Client: The target is bacterial 6-carboxy-5,6,7,8-tetrahydropterin synthase: MMQQIYPSIDHPYTFELNKDFNFSAAHYIPAPEAGKCMRTHGHTYFVNLTIGGDALDDTGFLINFSHLKALIHDQFDHYLLNDLPLFEGKSPSTEVVAQTIYEIVENHLAELPHNPKCLQVFLRETPSSYVVYRPKRVKEHK

The starting minibinder is: RDLSKYKIDISEGFEYLTKSGKIAYYGALVVELKDGKFKIFSAYYFEDDNAEENLKELAKEYENAEVNYSEDYGYFLLVLYYDKNF

Structure prediction before any mutation:
């Protein structure tokens, strides 16, 4: 497994958790300007999820690593992304997939009483190409 | 397994260090079925002259993996985690 260094984020949380995993999937981009990407093709996607928080649960976890991986991996691995309900009416570009991963993770985290947050999704589609998705931040007053 | 009757695509792979110390490439294999549907698998390949032998050794790391060949891609390892009946 290749080691990956991810972009760091400046944030105020006490804890920062990072979880790596991968999944293999196919997709196509249904637009004439996409060129070769209009044909169905595959990637092994590498994901890093960055989770922040100030509190831990009763077991001392910010979040369970295996549950976090399963939440994403089991939905995408070995699928044609365009066939998934998650992408109905959307082109599953690397950007859209990264944003969708963020939404799935954040919706899950919102169920937890100790208030962990998804800070960043890193999604690499090829050895040379990756996307970073971050929620927008409110500018700080000076 | 005979993939020669199917249209296939093997993605650009990531480097994978095998247990025997060789550098393989790990990617996705997409198979277009006759009904226009797709099956997606994990695949390994090597970029050297010993690919078939190296893939046979790598296959030992997996419960269900098969060495395959295509004219377009040469030798590759098909990993069959969830679709043993393909």
């Amino acid at each position: 497994m290749m080691q990956q260094i991810y972009p760091s984020i400046d944030h105020p949380y006490t804890f920062e958790l990072n979880k790596d995993f991968n999944f293999s999937a196919a997709h196509y981009i249904p637009a004439p300007e996409a060129g070769k990407c209009m044909r169905t093709h595959g990637h092994t996607y590498f994901v890093n999820l960055t989770i922040g928080g100030d509190a831990l649960d009763d077991t001392g976890f910010l979040i369970n690593f295996s549950h976090l991986k399963a939440l994403i991996h089991d939905q995408f691995d070995h699928y044609l992304l365009n066939d998934l309900p998650l992408f109905e009416g959307k082109s599953p570009s690397t950007e859209v997939v990264a944003q969708t991963i963020y939404e799935i993770v954040e919706n899950h985290l919102a169920e937890l009483p100790h208030n962990p947050k998804c800070l960043q999704v890193f999604l690499r589609e090829t050895p040379s190409s990756y996307v970073v998705y971050r929620p927008k931040r409110v500018k700080e007053h000076k | 397994r005979d993939l020669s009757k199917y249209k296939i695509d093997i993605s650009e792979g990531f480097e994978y260090l095998t247990k025997s110390g060789k550098i393989a490439y790990y990617g996705a294999l997409v198979v277009e079925l006759k009904d226009g549907k797709f099956k997606i698998f994990s695949a390994y390949y090597f970029e050297d002259d010993n690919a078939e032998e190296n893939l046979k050794e790598l296959a030992k790391e997996y419960e269900n993996a098969e060495v395959n060949y295509s004219e377009d891609y040469g030798y590759f390892l098909l990993v069959l985690y969830y679709d043993k009946n393909f």

Consultant: Every structure here, and every gain, loss or tie, is computed rather than measured.

Client: The first trial changes binder Phe14 to Ile. This strand 2 ring lies against target Met2, Thr44, Phe46, Arg124, Thr126 and Pro127. Tell me if the replacement compromises binding.

Consultant: Yes, predicted binding is compromised, so the starting design remains the template, the best so far on which each trial builds. Ile14 reaches only target Asn22 and Thr44, and hydrogen bonds shift elsewhere. Isoleucine probably cannot cover this broad patch as a flat ring does.

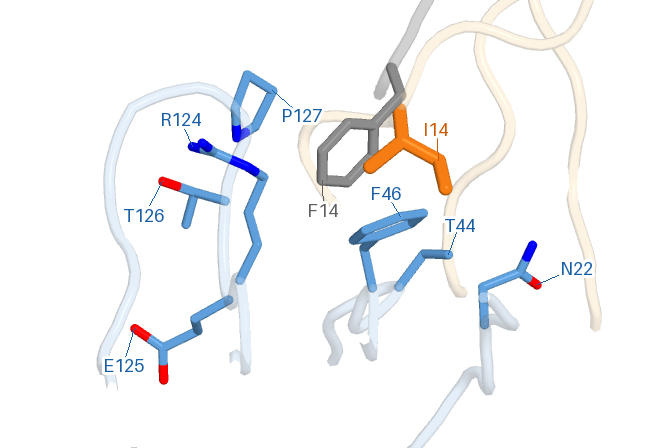
Binder Phe14 to Ile, with the old side chain gray, the new one orange, and target residues including Asn22, Thr44 and Phe46 blue. Here and below, any dashes link polar atoms that lie close in one sampled model; the description keeps to bonds found in a majority of the models.

Client: Binder Phe41, in strand 4, only grazes target Ser24 and His78. Classify the effect of Phe41 to Pro on affinity: enhancing, neutral or detrimental?

Consultant: Strongly detrimental in the prediction, with no reliable bound arrangement. Proline lacks an amide hydrogen and constrains the backbone, so it may distort the strand.

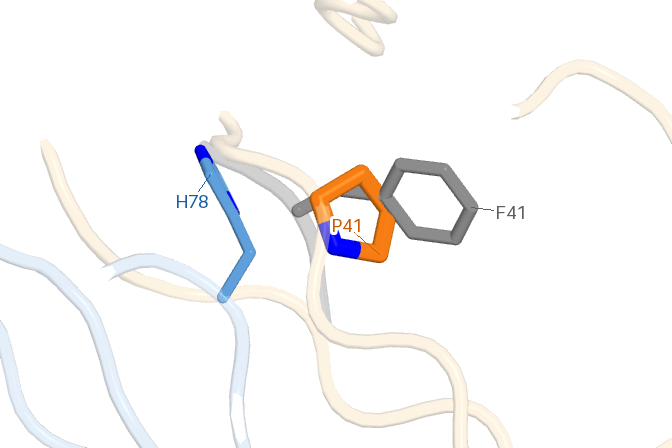
Binder Phe41 to Pro, beside target His78.

Client: Binder Val30, in strand 3, rests on target Ala26. Does Val30 to Arg undermine what the template does well?

Consultant: Yes, predicted binding falls sharply, and the binder cannot be placed with confidence. A long, charged side chain probably fits poorly where compact valine meets a methyl group.

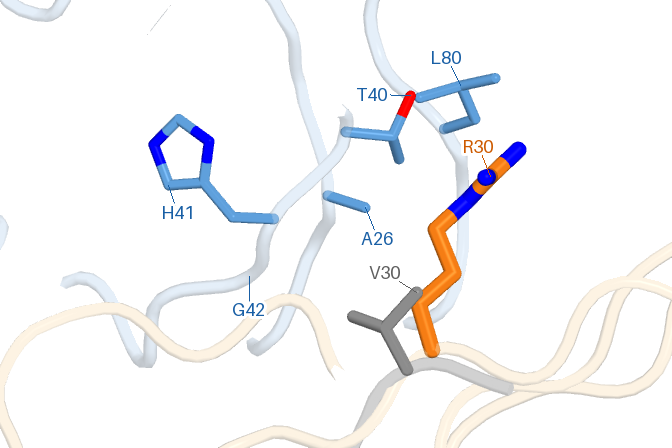
Binder Val30 to Arg, overlaid on the template's pose near target Ala26, His41 and Leu80.

Client: Binder Ser11, in a loop, brushes target Gly42, His43 and Thr44. Tell me if Ser11 to Leu compromises binding.

Consultant: Yes, severely, according to the prediction, and no convincing complex forms. Leucine may crowd the target backbone or disturb the loop, though such light contacts leave the cause uncertain.

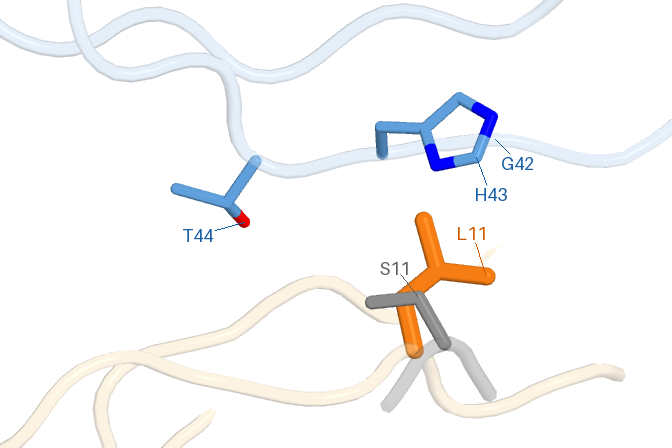
Binder Ser11 to Leu, beside target Gly42, His43 and Thr44.

Client: This trial pairs binder Phe14 to Ile with Phe38 to Trp. Phe14 covers the patch around target Phe46, while Phe38, in strand 4, meets target Thr40. Enhancing, neutral or detrimental?

Consultant: Highly detrimental to predicted binding, leaving no dependable pose. Ile14 alone does less harm, so the bulkier tryptophan seems to add damage, at least in this pairing.

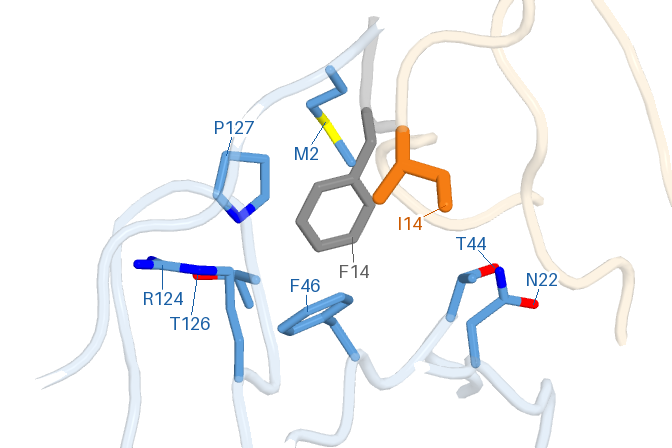
Binder Phe14 to Ile, among target residues including Met2, Phe46 and Arg124.

Client: Binder Ala28, in strand 3, sits against target Gly42 and His43 and makes a backbone hydrogen bond to target Thr44. Does Ala28 to Gln undermine that?

Consultant: Yes, modelled binding is far weaker, with no credible placement. Glutamine is probably too long for a position so near the target's strand.

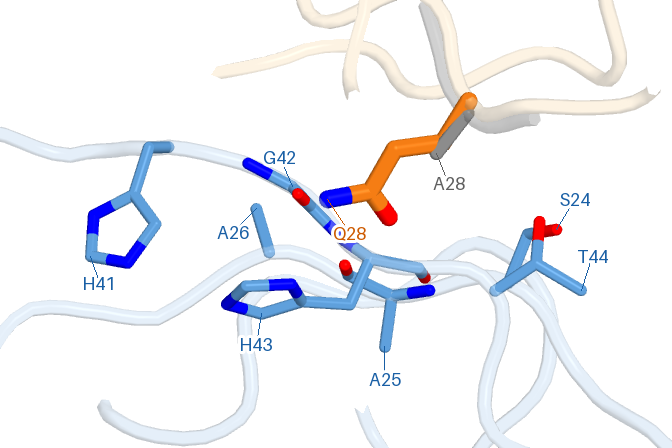
Binder Ala28 to Gln, overlaid on the template's pose near target Ser24, Gly42, His43 and Thr44.

Client: Tell me if binder Ala28 to Thr, at that same spot against target Gly42, His43 and Thr44, compromises binding.

Consultant: It doesn't; it strengthens predicted binding and becomes the template. Thr28 keeps alanine's contacts and adds hydrogen bonds to target Ser24 and Thr44 and to the backbone of target His43 and Thr44. Threonine seems short enough to fit while bringing a hydroxyl to these polar groups.

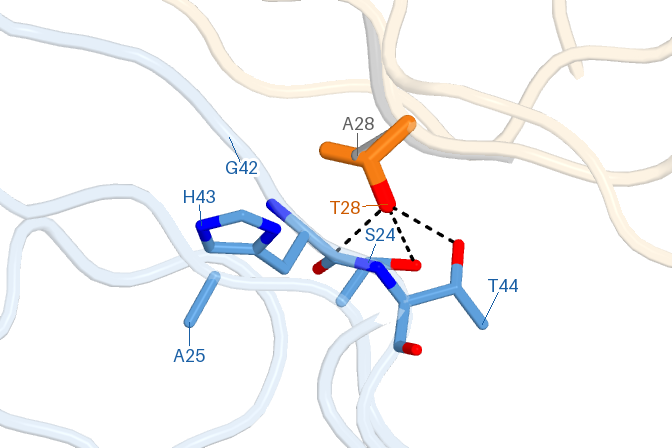
Binder Ala28 to Thr, beside target Ser24, His43 and Thr44.

Client: Binder Glu12, in a loop, touches target Pro127, and binder Tyr26, in strand 3, leans on target Thr44. How do you classify Glu12 to Leu with Tyr26 to His?

Consultant: Detrimental to computed affinity. Leu12 still meets target Pro127 and His26 makes a backbone hydrogen bond to target Thr44, but binder Phe14 loses target Thr126 and Pro127, and binder Asp9 stops resting on target His41. That looser packing may explain the decline, which cannot be assigned to either replacement.

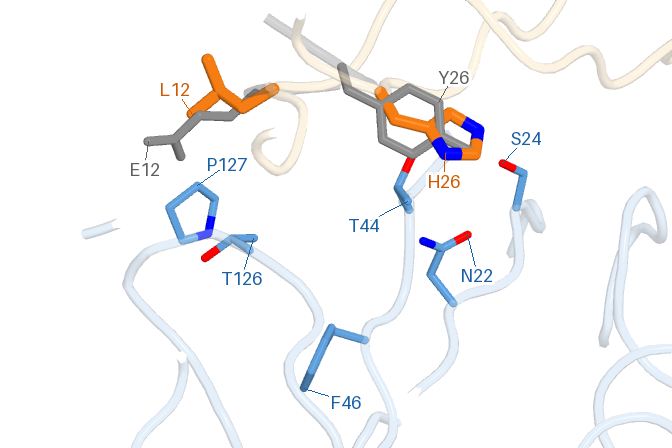
Binder Glu12 to Leu and Tyr26 to His, near target Asn22, Thr44 and Pro127.

Client: In this template, binder Phe14 contacts target Thr44, Phe46, Arg124, Thr126 and Pro127. Does Phe14 to Ala undermine the interface?

Consultant: Yes, binding is expected to weaken. Ala14 only skims target Pro127, and a new contact between binder Ile40 and target Leu80 does not make up for it. Lost coverage is again the likely cause.

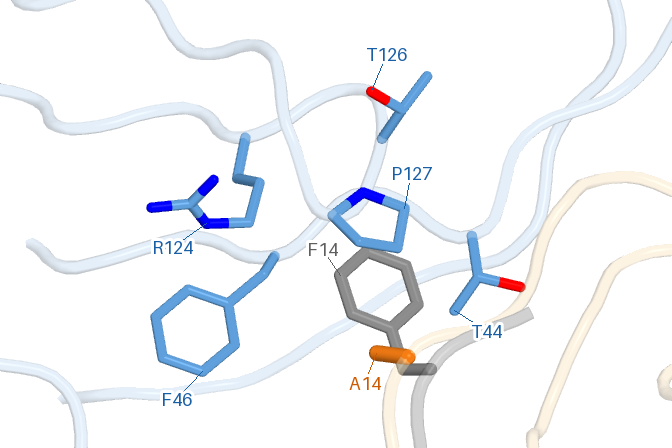
Binder Phe14 to Ala, facing target Phe46, Arg124 and Pro127.

Client: Binder Thr28 hydrogen-bonds to target Ser24 and Thr44, and binder Val30 touches target Ala26. Tell me if Thr28 to Asn with Val30 to Phe compromises binding.

Consultant: Yes, the predicted loss is large, and the binder has no trustworthy position. Both side chains grow, so crowding is plausible, but either could be responsible.

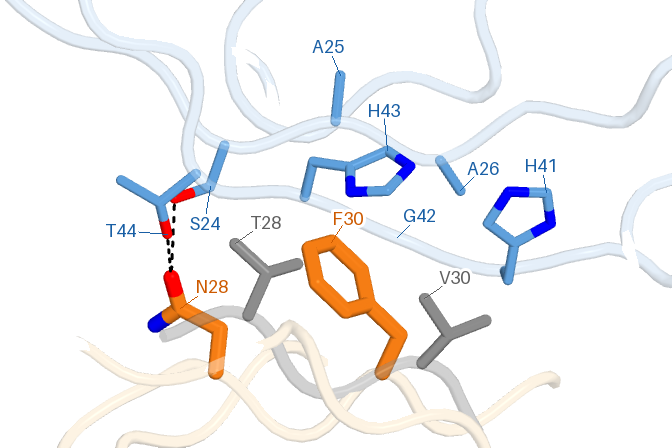
Binder Thr28 to Asn and Val30 to Phe, near target Ser24, Ala26 and Thr44.

Client: Classify binder Thr28 to His alone, replacing the hydroxyl that engages target Ser24 and Thr44.

Consultant: Very detrimental, as modelled, with no settled complex. Histidine can form hydrogen bonds, but like glutamine it probably exceeds the space available.

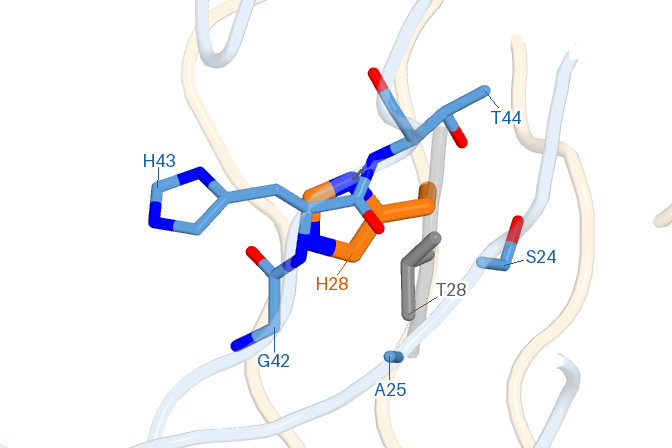
Binder Thr28 to His, beside target Ser24, Gly42 and Thr44.

Client: Do binder Phe14 to Ser and Val30 to His undermine the template? The old residues cover the target's Phe46 patch and Ala26, respectively.

Consultant: Yes, computed binding is far poorer, and no reliable pose emerges. Making both hydrophobic positions polar probably sacrifices packing, though their separate effects are unknown.

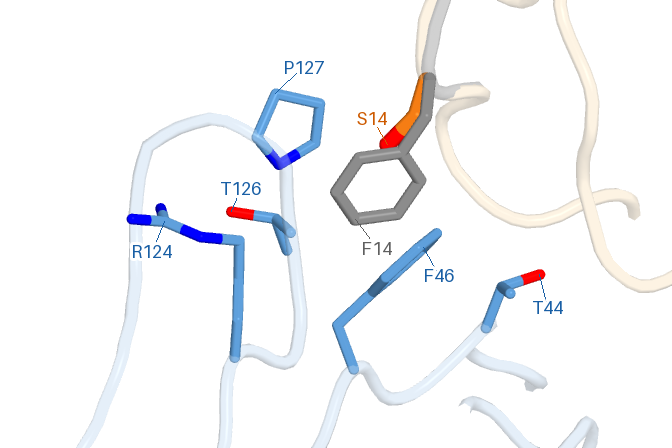
Binder Phe14 to Ser, overlaid on the template's pose near target Phe46, Arg124 and Pro127.

Client: Binder Ile10, in strand 1, has no lasting contact with the target. Tell me if Ile10 to Leu compromises binding.

Consultant: It doesn't; predicted binding improves, and Leu10 joins the template. It makes no persistent target contact either. Elsewhere, binder Ile40 picks up target Ala25, while binder Gly27 loses a backbone hydrogen bond to target Thr44. The binder's internal packing may shift, but the contacts don't clearly explain the gain.

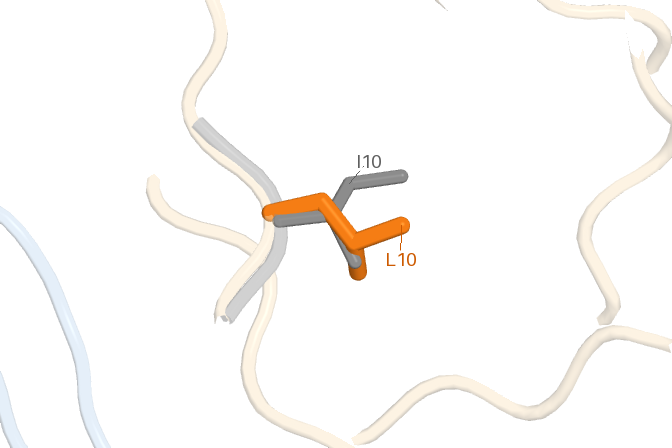
Binder Ile10 to Leu, with no target residue near enough to show.

Client: Binder Ser42, in strand 4, hydrogen-bonds to target Ser24, while binder Tyr81, in a loop, has no regular target partner. Is Ser42 to Glu with Tyr81 to Glu enhancing, neutral or detrimental?

Consultant: Enhancing, by prediction, and both enter the template. Glu42 lies against target His78, while Glu81 remains unengaged. Binder Tyr26 gains a hydrogen bond to target Asn22, and binder Ile40 loses its backbone bond to target His78. Glutamate's longer reach at position 42 may help, but neither replacement can be credited alone.

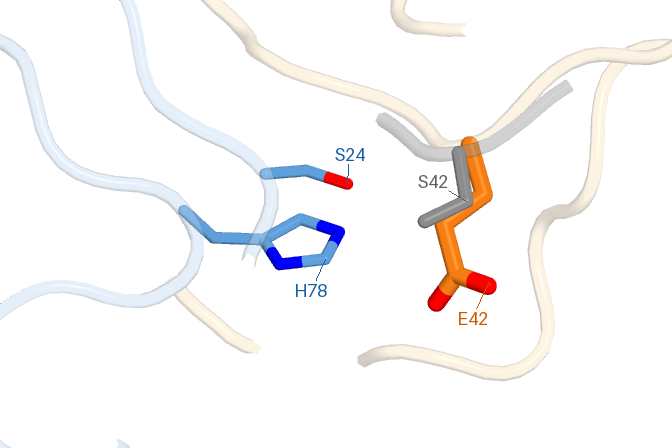
Binder Ser42 to Glu, with target Ser24 and His78.

Client: Binder Lys84 sits in a loop without stable target contact. Does Lys84 to Asp undermine the template?

Consultant: No, it keeps pace in predicted binding, and the template stays. Asp84 also finds no partner, which may be why reversing the charge matters little. Backbone hydrogen bonds to target Thr44 and His78 return elsewhere without a clear benefit.

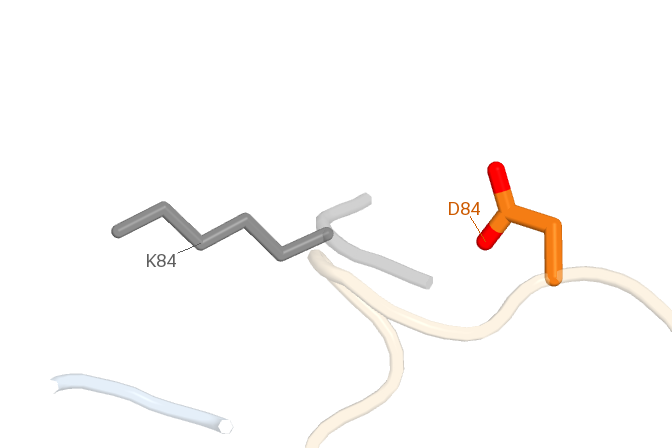
Binder Lys84 to Asp, with the template overlaid on the new pose and no target residue close enough to draw.

Client: Binder Asp9, in strand 1, touches target His41 and hydrogen-bonds to the backbone of target Gly42. Tell me if Asp9 to Ser, with the unengaged binder Lys84 to Glu, compromises binding.

Consultant: No, modelled binding is intact but no better, so neither is kept. Ser9 retains target His41 without the hydrogen bond. Binder Val30 gains target His41 and binder Gly27 bonds to target Thr44, while binder Tyr82 loses target His78. These shifts may cancel out.

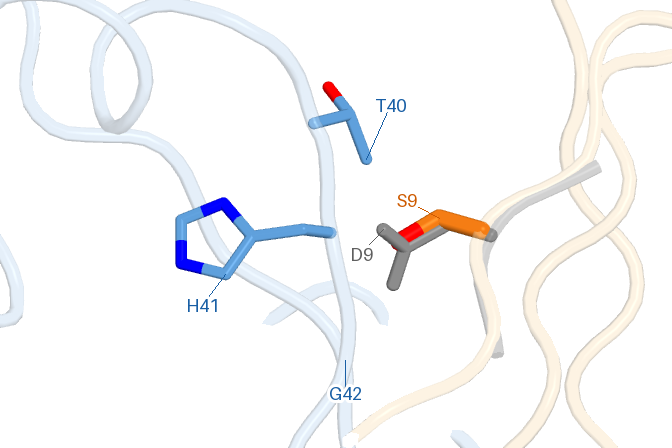
Binder Asp9 to Ser, beside target Thr40, His41 and Gly42.

Client: Binder Phe14 spans the target's Phe46 patch, and binder Phe38 now touches target Thr40 and Leu80. Classify Phe14 to Leu with Phe38 to Leu.

Consultant: Heavily detrimental to expected affinity, with no convincing bound structure. Leucine is still hydrophobic, so ring size or shape probably matters at one or both positions.

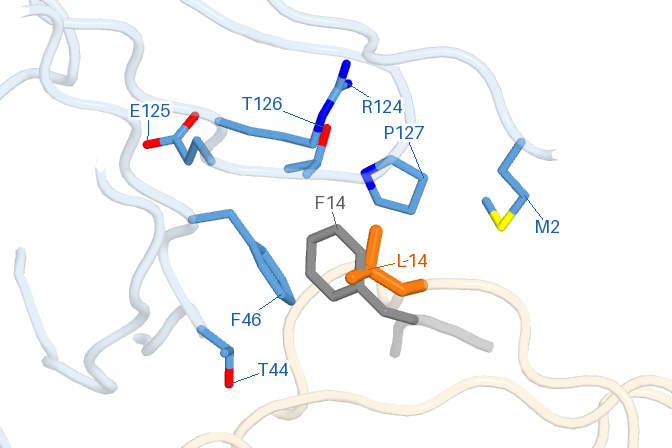
Binder Phe14 to Leu, among target residues including Met2, Phe46 and Pro127.

Client: Binder Tyr82, in a loop, hydrogen-bonds to target Asp77 and rests on target His78, whereas binder Lys84 has no steady partner. Do Tyr82 to Asn and Lys84 to Asn undermine the template?

Consultant: No, predicted binding keeps pace, and the template is unchanged. Neither asparagine holds a target contact, but binder Gly27 and Ile40 regain backbone hydrogen bonds to target Thr44 and His78, respectively, perhaps offsetting the missing tyrosine.

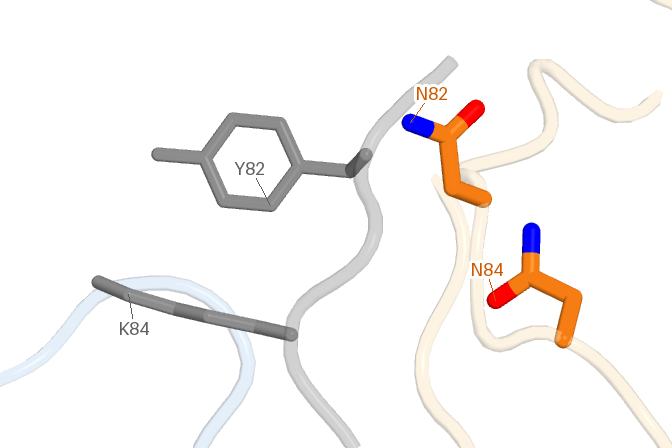
Binder Tyr82 to Asn and Lys84 to Asn, with the template overlaid on the new pose and no target residue close enough to draw.

Client: Which design is best overall?

Consultant: The one carrying Ile10 to Leu, Ala28 to Thr, Ser42 to Glu and Tyr81 to Glu. It is predicted to bind far better than the start, with a confidently modelled interface: RDLSKYKIDLSEGFEYLTKSGKIAYYGTLVVELKDGKFKIFEAYYFEDDNAEENLKELAKEYENAEVNYSEDYGYFLLVLEYDKNF

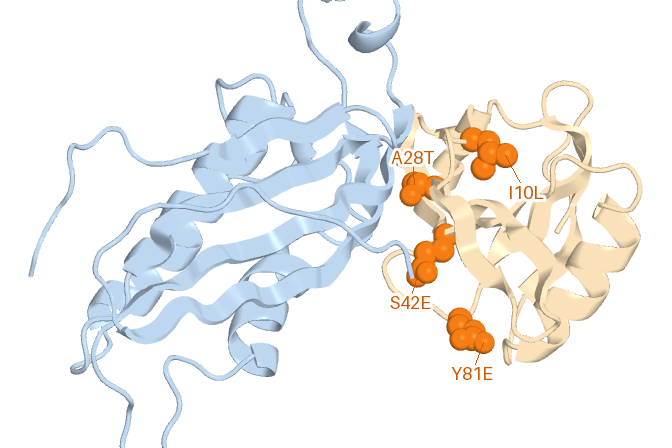
The final complex, with the target pale blue, the binder pale orange and side chains that differ from the start as orange spheres.

Client: What does this target want from a binder?

Consultant: The predictions favor an aromatic ring at binder position 14, spread over target Thr44, Phe46, Arg124 and Pro127, and a small side chain at 28, ideally threonine bonding to target Ser24 and Thr44. They favor keeping compact Val30 against target Ala26 and, on evidence from paired replacements only, Phe38 against target Thr40 and Leu80. Binder Ile40 spans target Ala26, His78 and Tyr79, though no trial varies it.

They also favor binder Leu10 and the Glu42 and Glu81 pair, and tolerate the changes tried at binder positions 9, 82 and 84. They argue against smaller side chains at 14, bulky ones at 11, 28 or 30, proline at 41, and Leu12 combined with His26.